Researcher: The target is a DUF6922 domain-containing protein from the Microgenomates group: MSIPKFLQTYLASYDLSKMDIQRDKDIIITEILNKGDGKALDWLVKSYKRNEIKEIVSKPVRGSWMRSVLDYWIKVFDLDIPKLVYNKSIINLNPY

The starting minibinder is: MSFLEQLEEAYKEVASGKNAEAVRKVFKGFSKGQFKEALSSPDAMPEYAEVSNKLLDAVKDPDDREAVVEDTREVSEKALFN

Computed backbone of the complex, before any changes:
Amino acid sequence: MSIPKFLQTYLASYDLSKMDIQRDKDIIITEILNKGDGKALDWLVKSYKRNEIKEIVSKPVRGSWMRSVLDYWIKVFDLDIPKLVYNKSIINLNPY
Amino acid sequence: MSFLEQLEEAYKEVASGKNAEAVRKVFKGFSKGQFKEALSSPDAMPEYAEVSNKLLDAVKDPDDREAVVEDTREVSEKALFN
């Protein structure tokens, strides 16, 4: 299944023609939860099961999350994430 | 008045020392259609998340804080998964 073209806005650094909905679900779910509008979020919940989305938030991708957004989704899914995993997941614009 | 504007007004009441009732009222009156409409523009998700987190931080009473967390969860869950 191809990734809808309208999602390019939220996946700006990716070539949608080379992405796979199952293989790249960690990236797709993460980016849409961070930046998606209502249309993108609607597509997300139709494309993945609730538990799949919850699992991505529970093991957040390294360096990929805005802190405020991760905090919000942690509350929505009632998650308890290890401190080290949480801290490593937050976007760091200064790699040093 | 938009959902984000209503939440910001409720934040002012909580920050001035009032209880969480103003926040609870906003969430209880908000339909899932209005929730998705509030997230219909670019960058709305980060802005909404920041306001929601700030509201929670302003609520001092643990029972009120728990109630606001439950309200936030309920609105988001129903808007997205139901």
């Amino acid at each position: 299944m191809s990734i809808p073209k309208f999602l390019q806005t939220y996946l700006a650094s990716y070539d949608l023609s080379k992405m796979d909905i199952q293989r790249d679900k960690d990236i797709i779910i993460t980016e849409i939860l961070n930046k998606g509008d209502g249309k993108a979020l609607d597509w997300l919940v139709k494309s993945y099961k609730r538990n799949e989305i919850k699992e991505i938030v529970s093991k957040p991708v390294r360096g990929s999350w805005m802190r405020s957004v991760l905090d919000y989704w942690i509350k929505v899914f009632d998650l308890d994430i290890p401190k080290l995993v949480y801290n490593k997941s937050i976007i760091n614009l200064n790699p040093y | 008045m938009s959902f984000l504007e209503q939440l910001e007004e409720a934040y002012k009441e909580v920050a001035s020392g009032k209880n969480a009732e103003a926040v609870r009222k906003v969430f209880k009156g908000f339909s899932k259609g209005q929730f998705k409409e509030a997230l219909s523009s670019p960058d709305a998700m980060p802005e909404y998340a920041e306001v929601s987190n700030k509201l929670l931080d302003a609520v001092k009473d643990p029972d009120d804080r728990e109630a606001v967390v439950e309200d936030t969860r309920e609105v988001s869950e129903k808007a997205l998964f139901n």

Modeller: All structures and binding outcomes here are computed rather than measured.

Researcher: Does the binder's N53Q+T72A variant show enhanced predicted affinity over the starting design, our first reference?

Modeller: No, greatly diminished in the prediction. Binder N53 hydrogen-bonds to target K75 and the S68 backbone, while binder T72 rests against target Y72. The variant has no reliable placement, so its contacts cannot explain the drop.

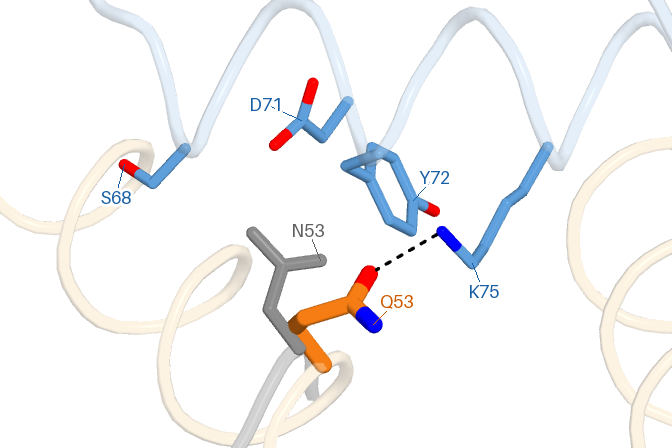
Binder swap N53Q, with the old side chain gray, the new one orange and target S68, D71, Y72 and K75 blue. Throughout, dashed lines are the polar contacts of just the one model drawn; the text follows the consensus of the predictions, so the two can differ.

Researcher: Is E50Q+S76Y likely to hurt the interaction?

Modeller: Yes, it is predicted to hurt. Binder E50 only grazes target S68, but binder S76 hydrogen-bonds to target Y72 and touches V76. Tyrosine may be too bulky there, though the variant's binding position is too uncertain to tell.

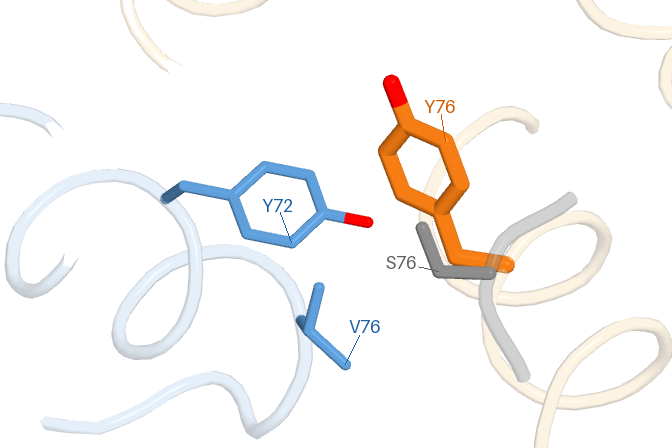
Binder swap S76Y beside target Y72 and V76.

Researcher: After M45H+E77Y, does the binder bind more or less avidly?

Modeller: Far less avidly, as modelled. Binder M45 lies against target N34, Y72 and W73, and binder E77 forms a salt bridge with target R50. No dependable arrangement emerges for the variant. Losing either the flexible nonpolar chain or the charge could matter.

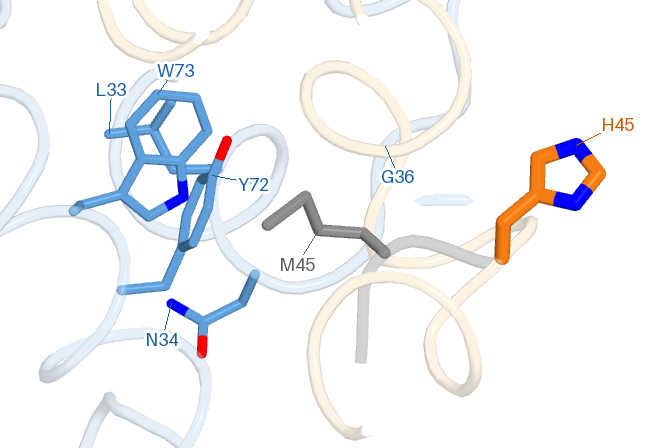
Binder swap M45H, overlaid on the earlier design's pose, near target N34, Y72 and W73.

Researcher: By your best estimate, does V51L+S76P strengthen, weaken or preserve binding?

Modeller: It strengthens it greatly, by this estimate, and becomes the reference. Binder P76 gives up serine's hydrogen bond to target Y72 and sits against W73 and V76, while binder S52 gains contact with target Y72. A compact nonpolar ring plausibly suits that hydrophobic patch. Binder position 51 has no lasting target contact before or after, but could contribute indirectly.

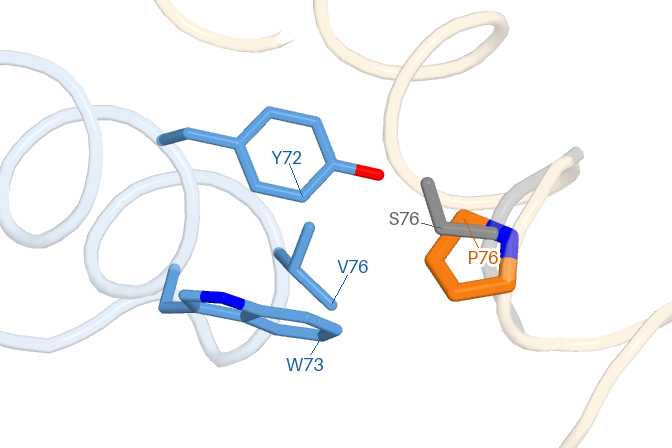
Binder swap S76P with target Y72, W73 and V76.

Researcher: Might the A49Y+E77Y variant be expected to bind more poorly?

Modeller: Yes, much poorer binding is expected. Binder A49 fits against target S68, V69 and Y72. Tyrosine there adds hydrogen bonds to target W73 and the L33 backbone, but the binder shifts, bringing its K36 near the similarly charged target K46. Binder Y77 also trades the salt bridge to target R50 for a hydrogen bond. The new bonds apparently fail to compensate.

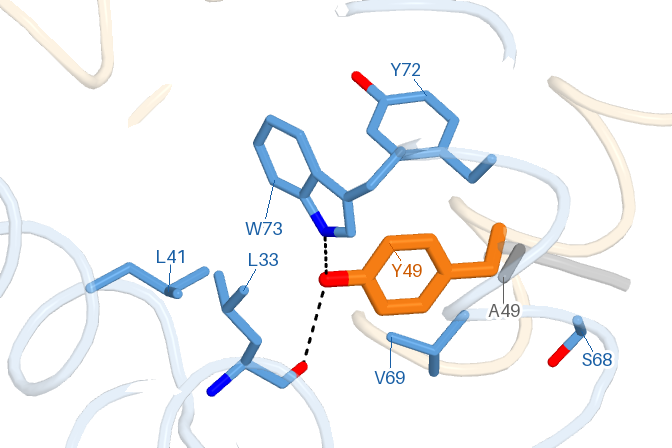
Binder swap A49Y among target L33, S68, V69, Y72 and W73.

Researcher: Claim: the A44G+T72I variant binds better than the reference. Agree or disagree?

Modeller: Agree, it is predicted to bind better, and both swaps carry forward. Binder I72 touches target Y72 as threonine does, and its greater hydrophobicity may suit the ring. Binder position 44 makes no steady contact either way, and hydrogen bonds to target G38 and Y72 disappear elsewhere, so the contacts do not fully explain the gain.

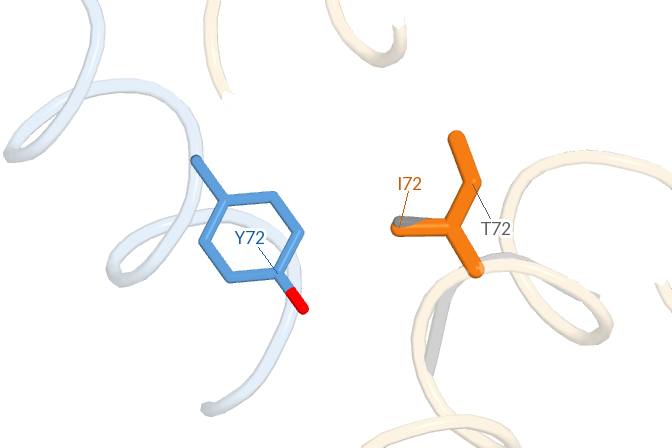
Binder swap T72I beside target Y72.

Researcher: Does the M45L+P46K variant show enhanced affinity over this reference?

Modeller: Yes, predicted affinity is enhanced, making it the new reference. Binder L45 contacts target L33 and N34, whereas methionine reaches N34, K35, Y72 and W73. Binder K46 keeps proline's contact with target M66, and binder E50 settles against target S68. Replacing proline might adjust the helix, but neither swap is isolated.

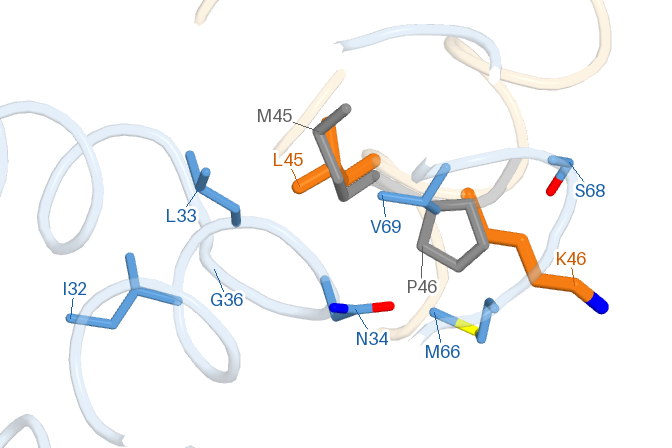
Binder swaps M45L+P46K near target L33, N34, M66 and S68.

Researcher: Is E77M+F81L likely to hurt the interaction?

Modeller: Yes, the prediction is that it hurts badly. Binder M77 touches target R50 and V76 but cannot form glutamate's salt bridge. Binder F81 nestles among target V45, R50 and F77, whereas the smaller leucine hardly reaches R50. Binder R73 also loses its salt bridge to target D78, so both charge pairing and packing seem to suffer.

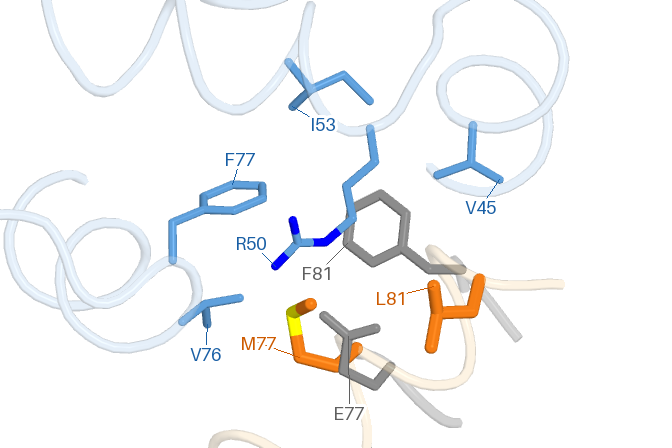
Binder swaps E77M+F81L with target V45, R50, V76 and F77.

Researcher: After D43N+L45M, does the binder bind more or less avidly?

Modeller: Apparently neither; computed binding is about unchanged, and the reference stays. Binder loop position 43 has no stable target contact in either form. Methionine at binder position 45 exchanges target L33 for V69, Y72 and W73 while keeping N34, so wider contact need not mean a better design.

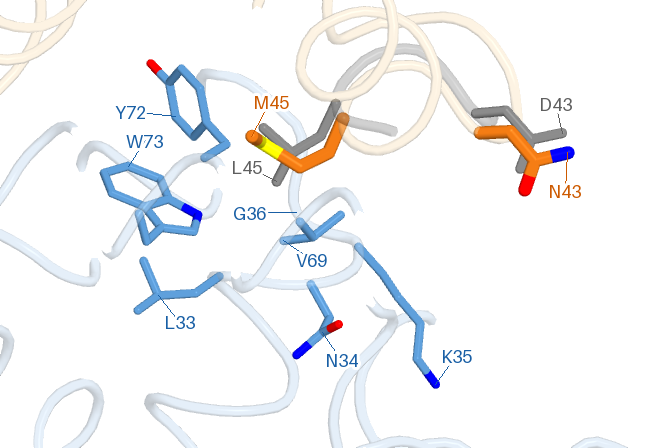
Binder swaps D43N+L45M with target L33, N34, V69, Y72 and W73.

Researcher: Would you estimate that L45Q+A49P strengthens, weakens or preserves binding?

Modeller: It weakens it sharply, by this estimate. Polar Q45 on the binder loses leucine's hold on target L33 and N34. Binder P49 retains alanine's contact with target Y72 but not V69, and proline may also distort the helix here.

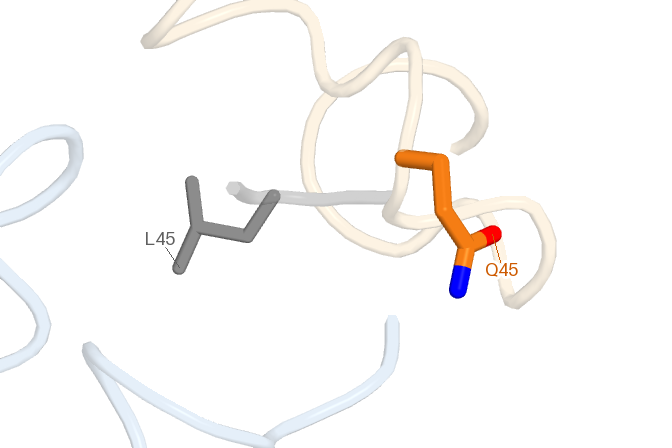
Binder swap L45Q, with the old binder overlaid on the new pose and no target residue close enough to draw.

Researcher: Might the E77D+L80F variant bind more poorly?

Modeller: Yes, far poorer binding is expected. Yet binder D77 keeps the salt bridge to target R50, and binder F80 touches target V45 as well as leucine's partner L41. Contacts with target L33, D37 and V69 vanish elsewhere, so the shorter acid or larger ring may unsettle the overall fit.

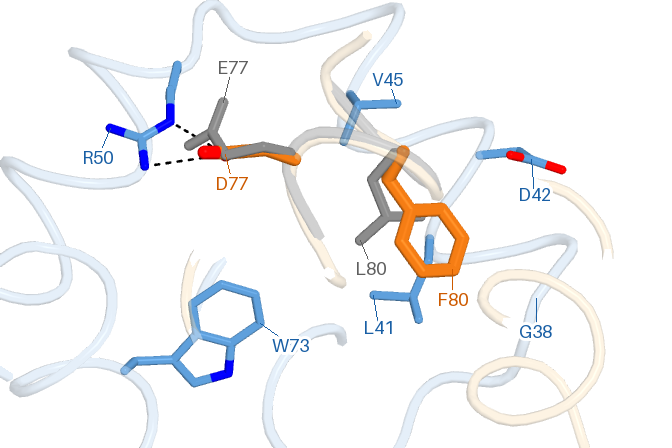
Binder swaps E77D+L80F near target L41, V45 and R50.

Researcher: Claim: the E50P+E77Q variant binds better than the reference. Agree or disagree?

Modeller: Disagree; it is modelled to bind much worse. Binder Q77 is about glutamate's size but neutral, leaving a hydrogen bond to target R50 in place of the salt bridge. Binder P50 still touches target S68 but may strain its helix, where S52 loses contact with target Y72.

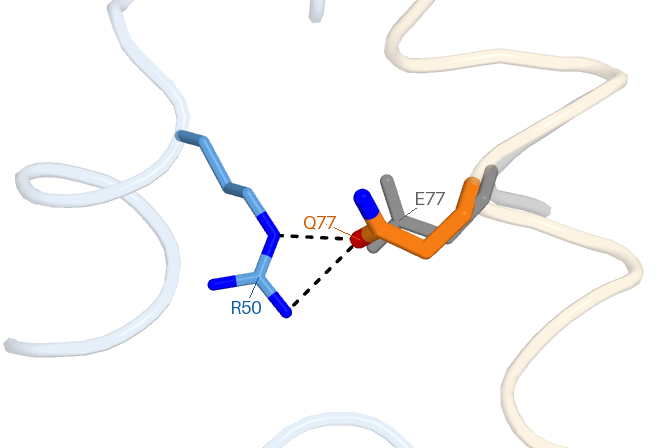
Binder swap E77Q beside target R50.

Researcher: Does the R73Y+E77T variant show enhanced affinity?

Modeller: No, predicted affinity is greatly diminished. Binder R73 pairs with target D78 and hydrogen-bonds to the K75 backbone, whereas tyrosine merely lies against target Y72, K75 and V76. Binder T77 touches target V76 instead of pairing with R50. Losing these complementary charges is a plausible cause.

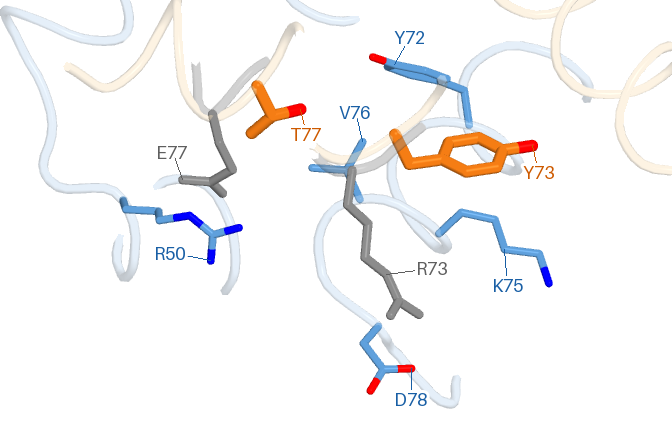
Binder swaps R73Y+E77T with target R50, Y72, K75, V76 and D78.

Researcher: Is A49L+E50V likely to hurt the interaction?

Modeller: Yes, it is expected to hurt severely. Binder L49 meets the same target residues as alanine, V69 and Y72, while binder V50 only brushes glutamate's partner, target S68. Contacts with target L33 and D37 go, though hydrogen bonds to G38 and Y72 return. Extra bulk at binder position 49 may alter the seating, but the contacts are inconclusive.

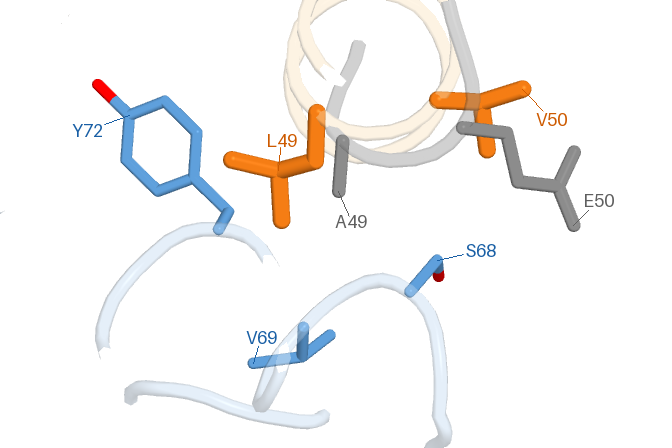
Binder swaps A49L+E50V beside target S68, V69 and Y72.

Researcher: After I72F+F81Y, is binding more or less avid?

Modeller: Less avid, the prediction suggests. Binder F72 extends beyond target Y72 to K75 and V76, while binder Y81 keeps target V45 and R50 but loses F77. The added hydroxyl may suit that largely nonpolar patch poorly, although either swap could be responsible.

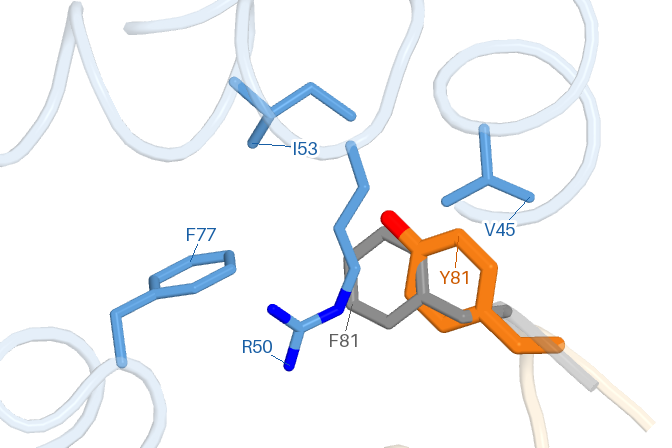
Binder swap F81Y among target V45, R50, I53 and F77.

Researcher: What is your estimate for K36Y+E50N: does it strengthen, weaken or preserve binding?

Modeller: It roughly preserves it, by this estimate, so the reference stands. Binder Y36 stays against target G38 but loses lysine's salt bridge to D42, and binder N50 has only a glancing contact with target S68. Neither original interaction appears essential.

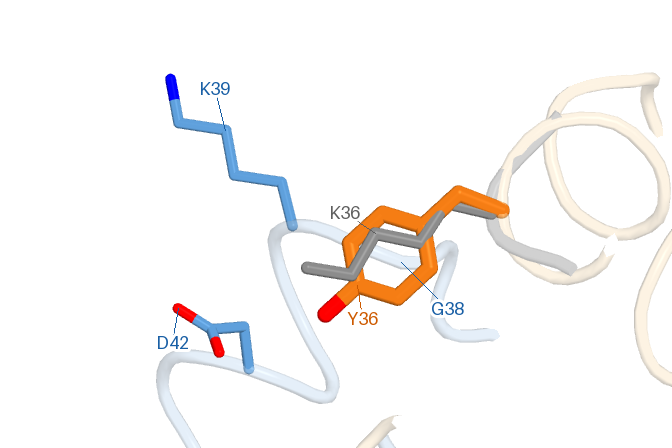
Binder swap K36Y near target G38, K39 and D42.

Researcher: Which design is best overall?

Modeller: The one carrying A44G+M45L+P46K+V51L+T72I+S76P, predicted to bind far better than the start: MSFLEQLEEAYKEVASGKNAEAVRKVFKGFSKGQFKEALSSPDGLKEYAELSNKLLDAVKDPDDREAVVEDIREVPEKALFN

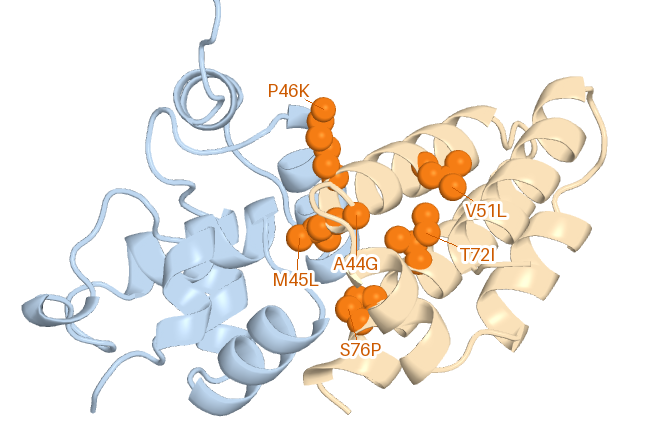
The final complex, with the target pale blue, the binder pale orange and side chains that differ from the start as orange spheres.

Researcher: What does this target want from a binder?

Modeller: The predictions favor nonpolar packing supported by complementary charges. On one binder helix, I72, P76 and L80 meet target Y72, V76 and L41 respectively, and binder F81 covers target V45, R50 and F77. Binder R73 and E77 pair with target D78 and R50. Every variant replacing E77 fares far worse, even with aspartate, so both length and charge may matter.

On the preceding binder helix, they favor small A49 against target V69 and Y72, leucine or methionine at binder position 45 against target N34, and binder K46 by target M66. The best design also keeps binder N53, hydrogen-bonded to target S68 and K75.

They disfavor bulk or proline at binder position 49, tyrosine at 76, and replacing R73, E77 or F81. Because the swaps come in pairs, each single-position preference remains an inference.